The surface that this nanobody covered on its target, a plasmid stabilization system protein from Yersiniaceae, consisted of a strand near the N-terminus and an adjoining helical face bearing both hydrophobic and polar side chains.

Target sequence: MSRYKIAREAQDDLFDIQRYSQAHWGKAQSDKYLSELSDLFSLLATHPDMGRPVSFHKDLFRFPHQHHVAYFLTTPAGLIFIAIMHKSRSPADTLSMRLHEPEASYQVMLQD

Starting nanobody sequence: QVQLVESGGGSVQAGGSLRLSCAASGTVFILGTMGWFRQAPGKEREGVAALRARDGSTYYADSVKGRFTVSLDNAKNTVYLQMNSLKPEDTALYYCAALYDVDLLTLDPSEYEYWGQGTQVTVSA

Predicted starting complex, target first:
Amino acid sequence: MSRYKIAREAQDDLFDIQRYSQAHWGKAQSDKYLSELSDLFSLLATHPDMGRPVSFHKDLFRFPHQHHVAYFLTTPAGLIFIAIMHKSRSPADTLSMRLHEPEASYQVMLQD
Amino acid sequence: QVQLVESGGGSVQAGGSLRLSCAASGTVFILGTMGWFRQAPGKEREGVAALRARDGSTYYADSVKGRFTVSLDNAKNTVYLQMNSLKPEDTALYYCAALYDVDLLTLDPSEYEYWGQGTQVTVSA
Repeated sequence: MSRYKIAREAQDDLFDIQRYSQAHWGKAQSDKYLSELSDLFSLLATHPDMGRPVSFHKDLFRFPHQHHVAYFLTTPAGLIFIAIMHKSRSPADTLSMRLHEPEASYQVMLQD
Repeated sequence: QVQLVESGGGSVQAGGSLRLSCAASGTVFILGTMGWFRQAPGKEREGVAALRARDGSTYYADSVKGRFTVSLDNAKNTVYLQMNSLKPEDTALYYCAALYDVDLLTLDPSEYEYWGQGTQVTVSA
């Protein structure tokens, strides 16, 4: 069974995406975009090799979808999505911070 | 942040009906599953009903099938539990809960990440 979890910080990212997209595209288009992201999470949980490795970390991967990039860890229990960031943002500081906070998360240093 | 607030609890005679509401804020409903749980004094919390928001799929505990209906008002970010043909055994503190997983439809409370404070339902014989 392919499982995934969305870390709380990534849930906050998704809420921010919803607020922004509703304000700029309307509810119908926002719902469609978020539904596409949820389909991507399910697909990646089944096919994690679709993700591209993030430099300097063997268990951290990324996959783009339109305006955002999903960042996830692979674990024996499944995927953990740790960030959903706009493609124009530099990910290094955010990923470094989120990977150091949870006790159960892998300890990693990410360099841009 | 995510907040879930239940309402609609109260006292009712056996055979009566109540409608519980769960107002959610800070959630992305399309990405989650909502659940109703209950806990009677001295008992473990048990799942009652769940609704996967993405496709509207539902799942019910055997003890409430045919009597309870869970539904979602996406425009209001509110989940409802319609409780008909109530029995004294339905007396409990009822909780709304949320889970970020568009594939998982479950009554296992350990899977749920966010919880409301609960609303009391009391059914008199």

Every structure and outcome described here was computed rather than measured. Residues are numbered sequentially along each chain, not by an antibody scheme. Each design was made from the best one so far, the parent, and compared with it.

At the outset, the binder's CDR1 lay against the helical face, around target L14, F15 and L34. CDR2 reached target D39, while CDR3 ran along the target's strand and also met its Q11, S38 and S42.

R54S, in CDR2, sharply decreased predicted affinity. The parent's arginine formed a salt bridge with target D39, whereas the serine variant could not be placed on the target with confidence. Serine is short and uncharged, so loss of that ion pair was the likely cause.

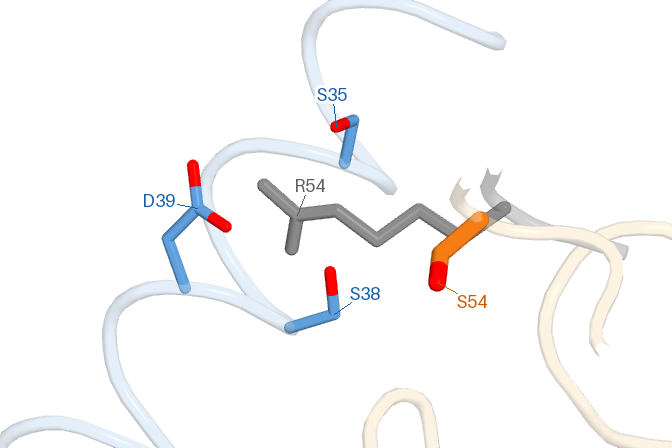
R54S laid onto the parent's pose near target S35, S38 and D39, with the old side chain gray, the new one orange and target residues blue. Throughout, dashed lines are the polar contacts of just the one model drawn; only those that persist from model to model count as bonds in the text.

A53S, one position earlier, was predicted to be neutral. Neither alanine nor serine made lasting contact with the target, so the added hydroxyl apparently had nothing there to engage.

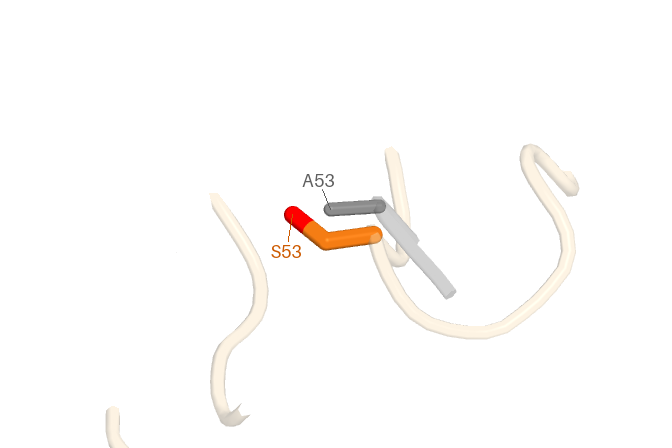
A53S, with no target residue close enough to be drawn.

G26D, in CDR1, underperformed in silico. The glycine had only grazed target F15, and the aspartate variant yielded no reliable binding geometry. A charge beside an aromatic ring may have been unwelcome, or the loop may have needed glycine's flexibility.

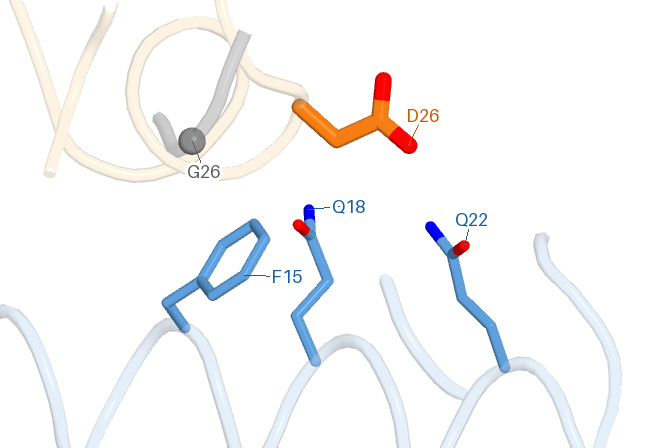
G26D laid onto the parent's pose, with target F15, Q18 and Q22.

With R54K, predicted affinity increased. Lysine kept the salt bridge to target D39 and added a hydrogen bond to target S38. Its compact ammonium group seemed to suit this pair of partners better than arginine's broad guanidinium. This design became the parent.

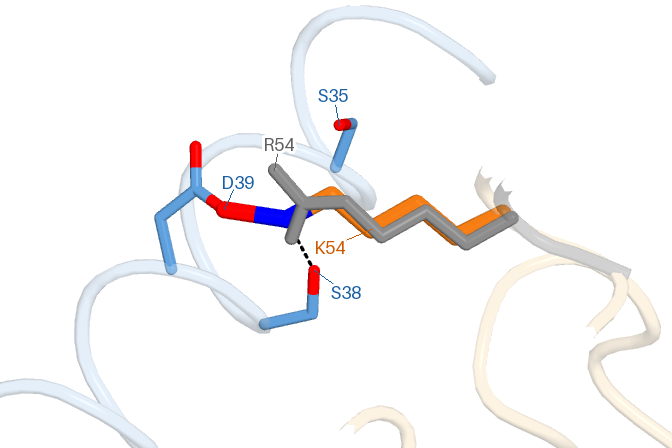
R54K with target S35, S38 and D39.

I30L, in CDR1, was predicted to be strongly deleterious. Isoleucine had rested against target L34, but with leucine the position of the binder became uncertain. The two are equally large and similarly hydrophobic, which suggested that branching next to the backbone mattered, either for the fit or for the loop's shape.

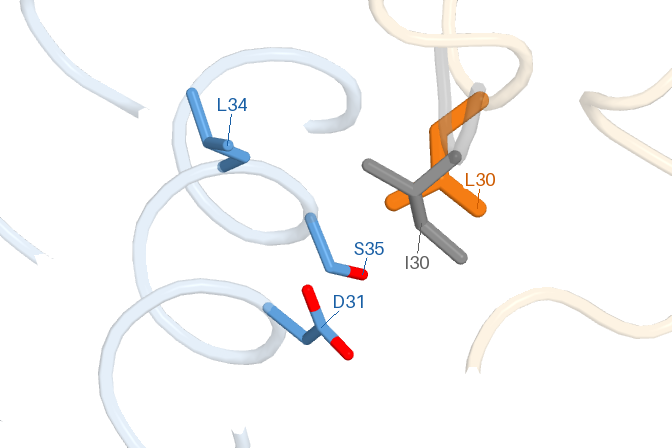
I30L with target D31, L34 and S35.

V102L+D103I, in CDR3, was a poorer predicted binder. Leucine still touched target Y4 and S38, but the backbone hydrogen bond that valine had made to Y4 was gone. Isoleucine could not replace aspartate's hydrogen bond to target S42 and merely brushed target S2. Either loss could have contributed.

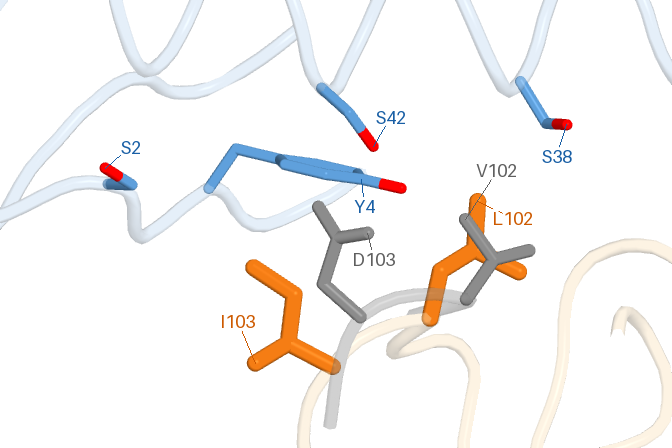
V102L+D103I with target S2, Y4, S38 and S42.

D101N+D108S, also in CDR3, was predicted to improve binding greatly. Aspartate 101 had simply leaned on target Y4, whereas asparagine added hydrogen bonds to that residue, including to its backbone. An amide can donate hydrogen bonds as a carboxylate cannot, a useful ability beside a strand. Position 108 had no persistent target contact in either form, and binder L31 lost its contact with target S38. The contacts pointed toward D101N, but neither mutation was tried alone, and both were carried forward.

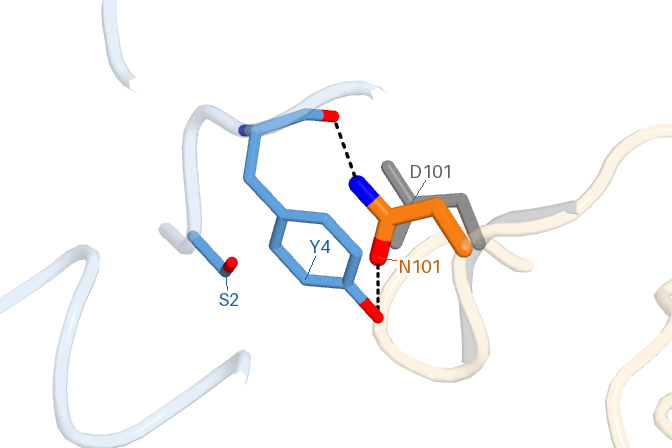
D101N with target S2 and Y4.

V28L+D103P underperformed by a wide margin in silico. In CDR1, leucine kept valine's contacts with target L14, F15 and Q18 but lost L34. Proline lay against target Y4, giving up the hydrogen bonds that aspartate made to target S2 and S42 in this parent. Binder N101 also lost its hydrogen bonds to Y4, and binder Y100 its contact with target Q11. New contacts elsewhere, with target F15, K27 and S38, apparently did not compensate. Proline may have distorted CDR3, though the blame could not be divided.

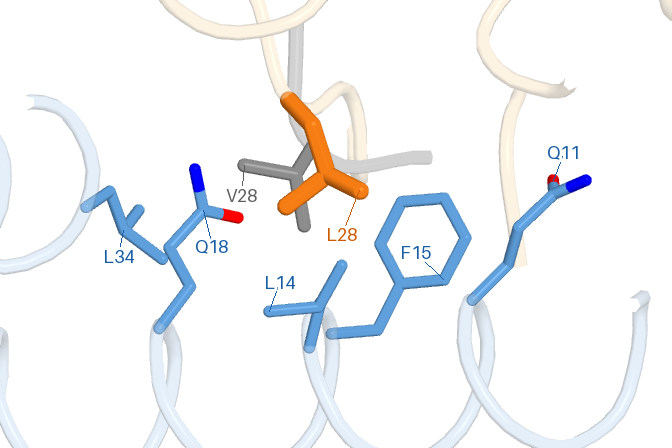
V28L with target Q11, L14, F15, Q18 and L34.

T27W, in CDR1, gave a better predicted binder. Threonine had skimmed target F15 and Q18, and tryptophan skimmed only F15, so direct contact did not explain the gain. The loop may instead have resettled: binder I30 reached target S35 and binder L31 regained S38, while binder V28 drew away from target L14 and L34. In CDR3, N101 kept its hydrogen bonding only to the backbone of target Y4. The mutation was kept.

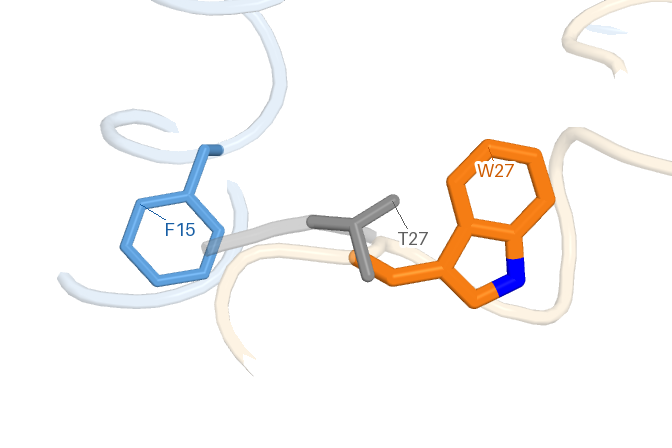
T27W with target F15.

E113M+Y114D, at the end of CDR3, was predicted to impair binding. Glutamate had hydrogen-bonded to target Q11, and tyrosine had both lain against and hydrogen-bonded to target R8 and Q11. Methionine touched target M109 instead, and the short aspartate hardly reached Q11. Dismantling this polar network probably accounted for the decline, although the mutations were not separated.

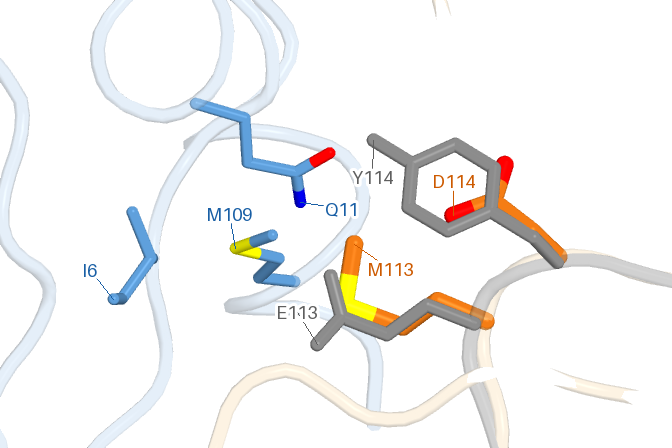
E113M+Y114D, with the parent laid onto the new pose and target I6, Q11 and M109 drawn.

V28F decreased predicted affinity markedly. Phenylalanine met target F15 and Q18 just as valine had, so the contacts offered no explanation. The site may have had little room for extra bulk, a reading also consistent with the earlier design containing V28L.

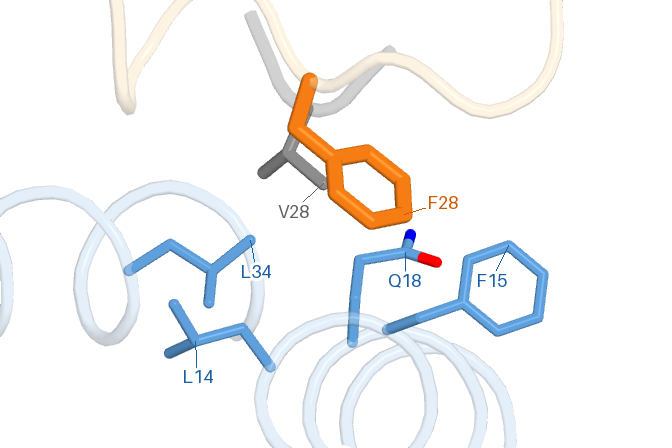
V28F with target L14, F15, Q18 and L34.

K54S+V102W was a far poorer predicted binder. Serine gave up lysine's salt bridge to target D39 and hydrogen bond to target S38. Tryptophan spread over target S35, S38 and D39 and hydrogen-bonded to S38, but the backbone bond to target Y4 disappeared, as did binder I30's contact with S35. Serine at 54 had already fared badly alone, so tryptophan's share was unclear.

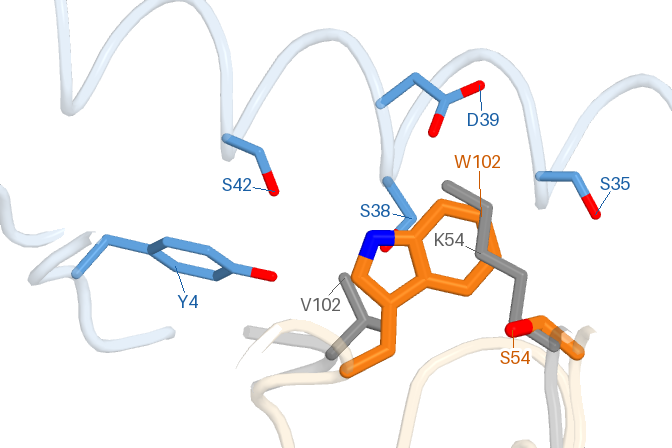
K54S+V102W with target Y4, S35, S38, D39 and S42.

For Y100H+Y114D, predicted affinity fell steeply. Histidine kept tyrosine's contact with target Q11 and also touched target I6. Aspartate 114 formed a salt bridge with target R8, but the aromatic contacts and the hydrogen bond to Q11 were lost. Both designs containing Y114D had now underperformed, hinting that charge pairing could not replace the tyrosine, though this mutation was never isolated.

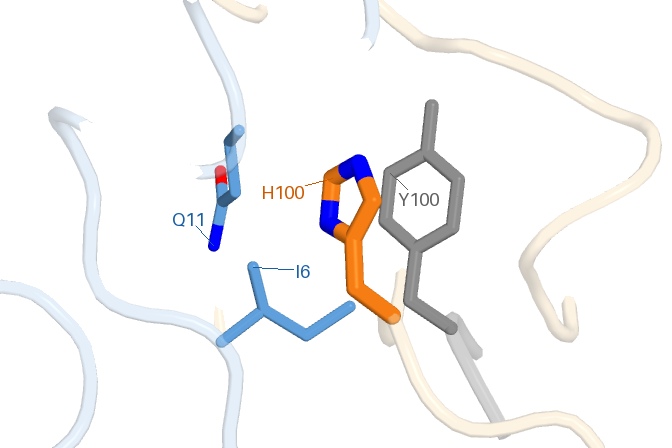
Y100H with target I6 and Q11.

L104R, in CDR3, left predicted affinity essentially unchanged. Leucine had made glancing contact with target M1 and R3, and arginine did the same with target S2. The position seemed too peripheral for even a new charge to matter.

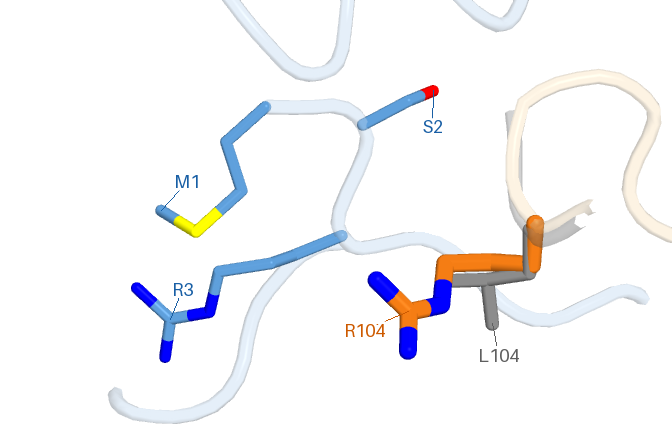
L104R with target M1, S2 and R3.

V102M was predicted to impair binding severely. Methionine preserved both the backbone hydrogen bond to target Y4 and the contact with target S38, so the contacts did not reveal why. Leucine and tryptophan had also appeared here in underperforming designs, suggesting that a compact, β-branched side chain best fitted between strand and helix.

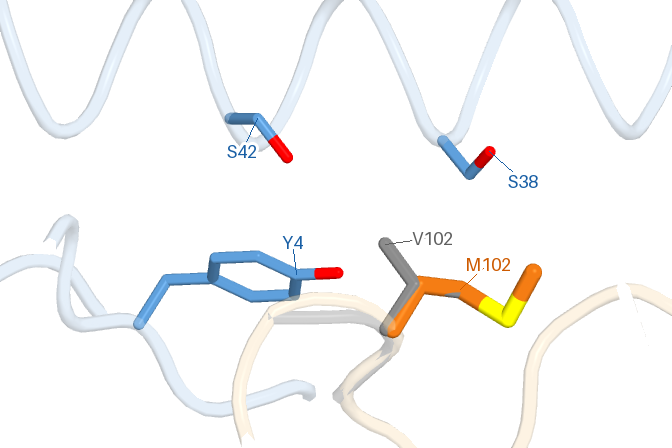
V102M with target Y4, S38 and S42.

L31M, in CDR1, performed about as well as the parent in silico. Methionine retained leucine's contacts with target L14, L34 and S38 and extended to target L37 and F41. The wider reach brought no evident gain, perhaps because ordering a more flexible side chain carries a cost.

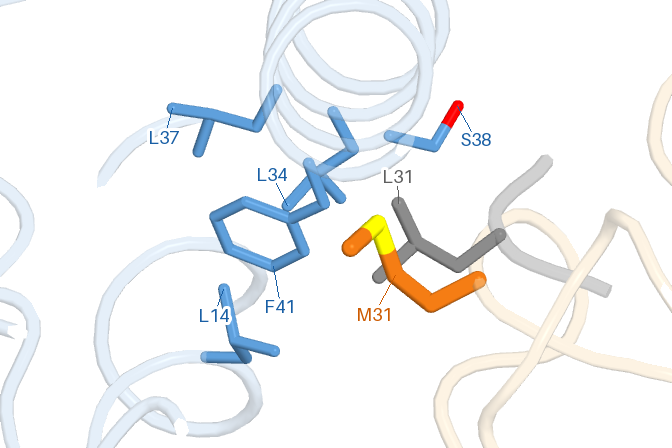
L31M with target L14, L34, L37, S38 and F41.

E111D, in CDR3, was predicted to have little effect. Glutamate had formed a salt bridge with target R3, while the shorter aspartate held no stable contact. That ion pair evidently contributed little, as is common for salt bridges exposed to solvent.

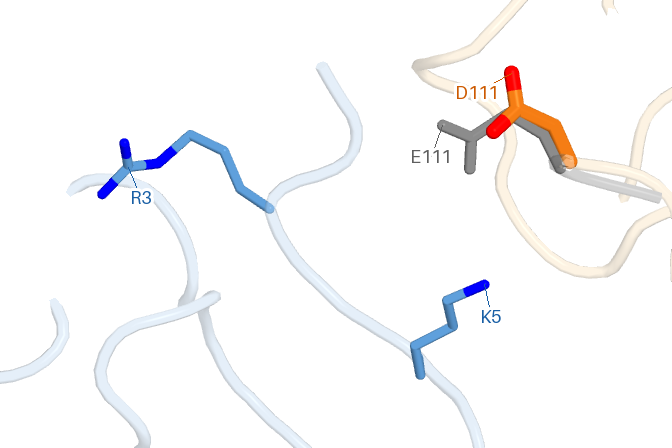
E111D with target R3 and K5.

The best design overall was therefore T27W+R54K+D101N+D108S. It was a far better predicted binder than the starting nanobody, and its interface was modelled with confidence.

Final nanobody sequence: QVQLVESGGGSVQAGGSLRLSCAASGWVFILGTMGWFRQAPGKEREGVAALRAKDGSTYYADSVKGRFTVSLDNAKNTVYLQMNSLKPEDTALYYCAALYNVDLLTLSPSEYEYWGQGTQVTVSA

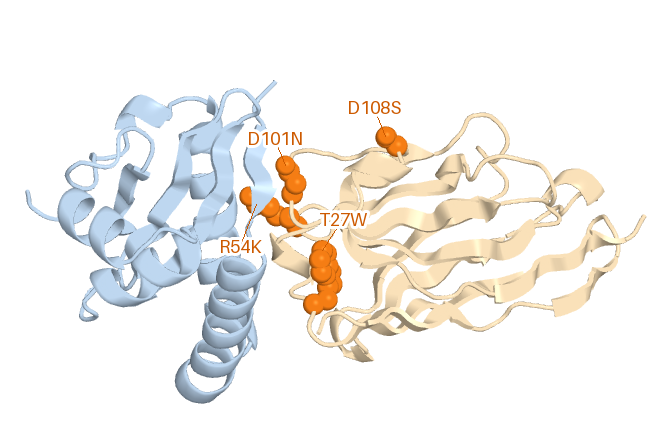
The whole final complex, with the target pale blue, the binder pale orange and the side chains that differ from the start as orange spheres.

Taken together, the predictions favor a binder that grips both the strand and the helical face. Along the strand, they favor hydrogen bonds to target Y4 from an amide at binder 101 and from the backbone of a compact valine at 102, with aspartate 103 reaching target S2 and S42. Target S38 and D39 call for a long, positive side chain at binder 54, lysine ahead of arginine. Around target R8 and Q11, the preferred set is binder Y100, E113 and Y114, although the evidence for these, as for 101 and 103, came only from paired mutations.

On the patch formed by target L14, F15, Q18 and L34, the predictions favor closely fitted aliphatic residues: valine at binder 28, isoleucine at 30 and leucine or methionine at 31, with tryptophan alongside at 27. Binder positions 53, 104 and 111 tolerated the substitutions tried. The changes to avoid are larger side chains at 28 or 102, leucine at 30, aspartate at 26, loss of the positive charge at 54, and trading away the hydrogen bonds of CDR3 for hydrophobic contact.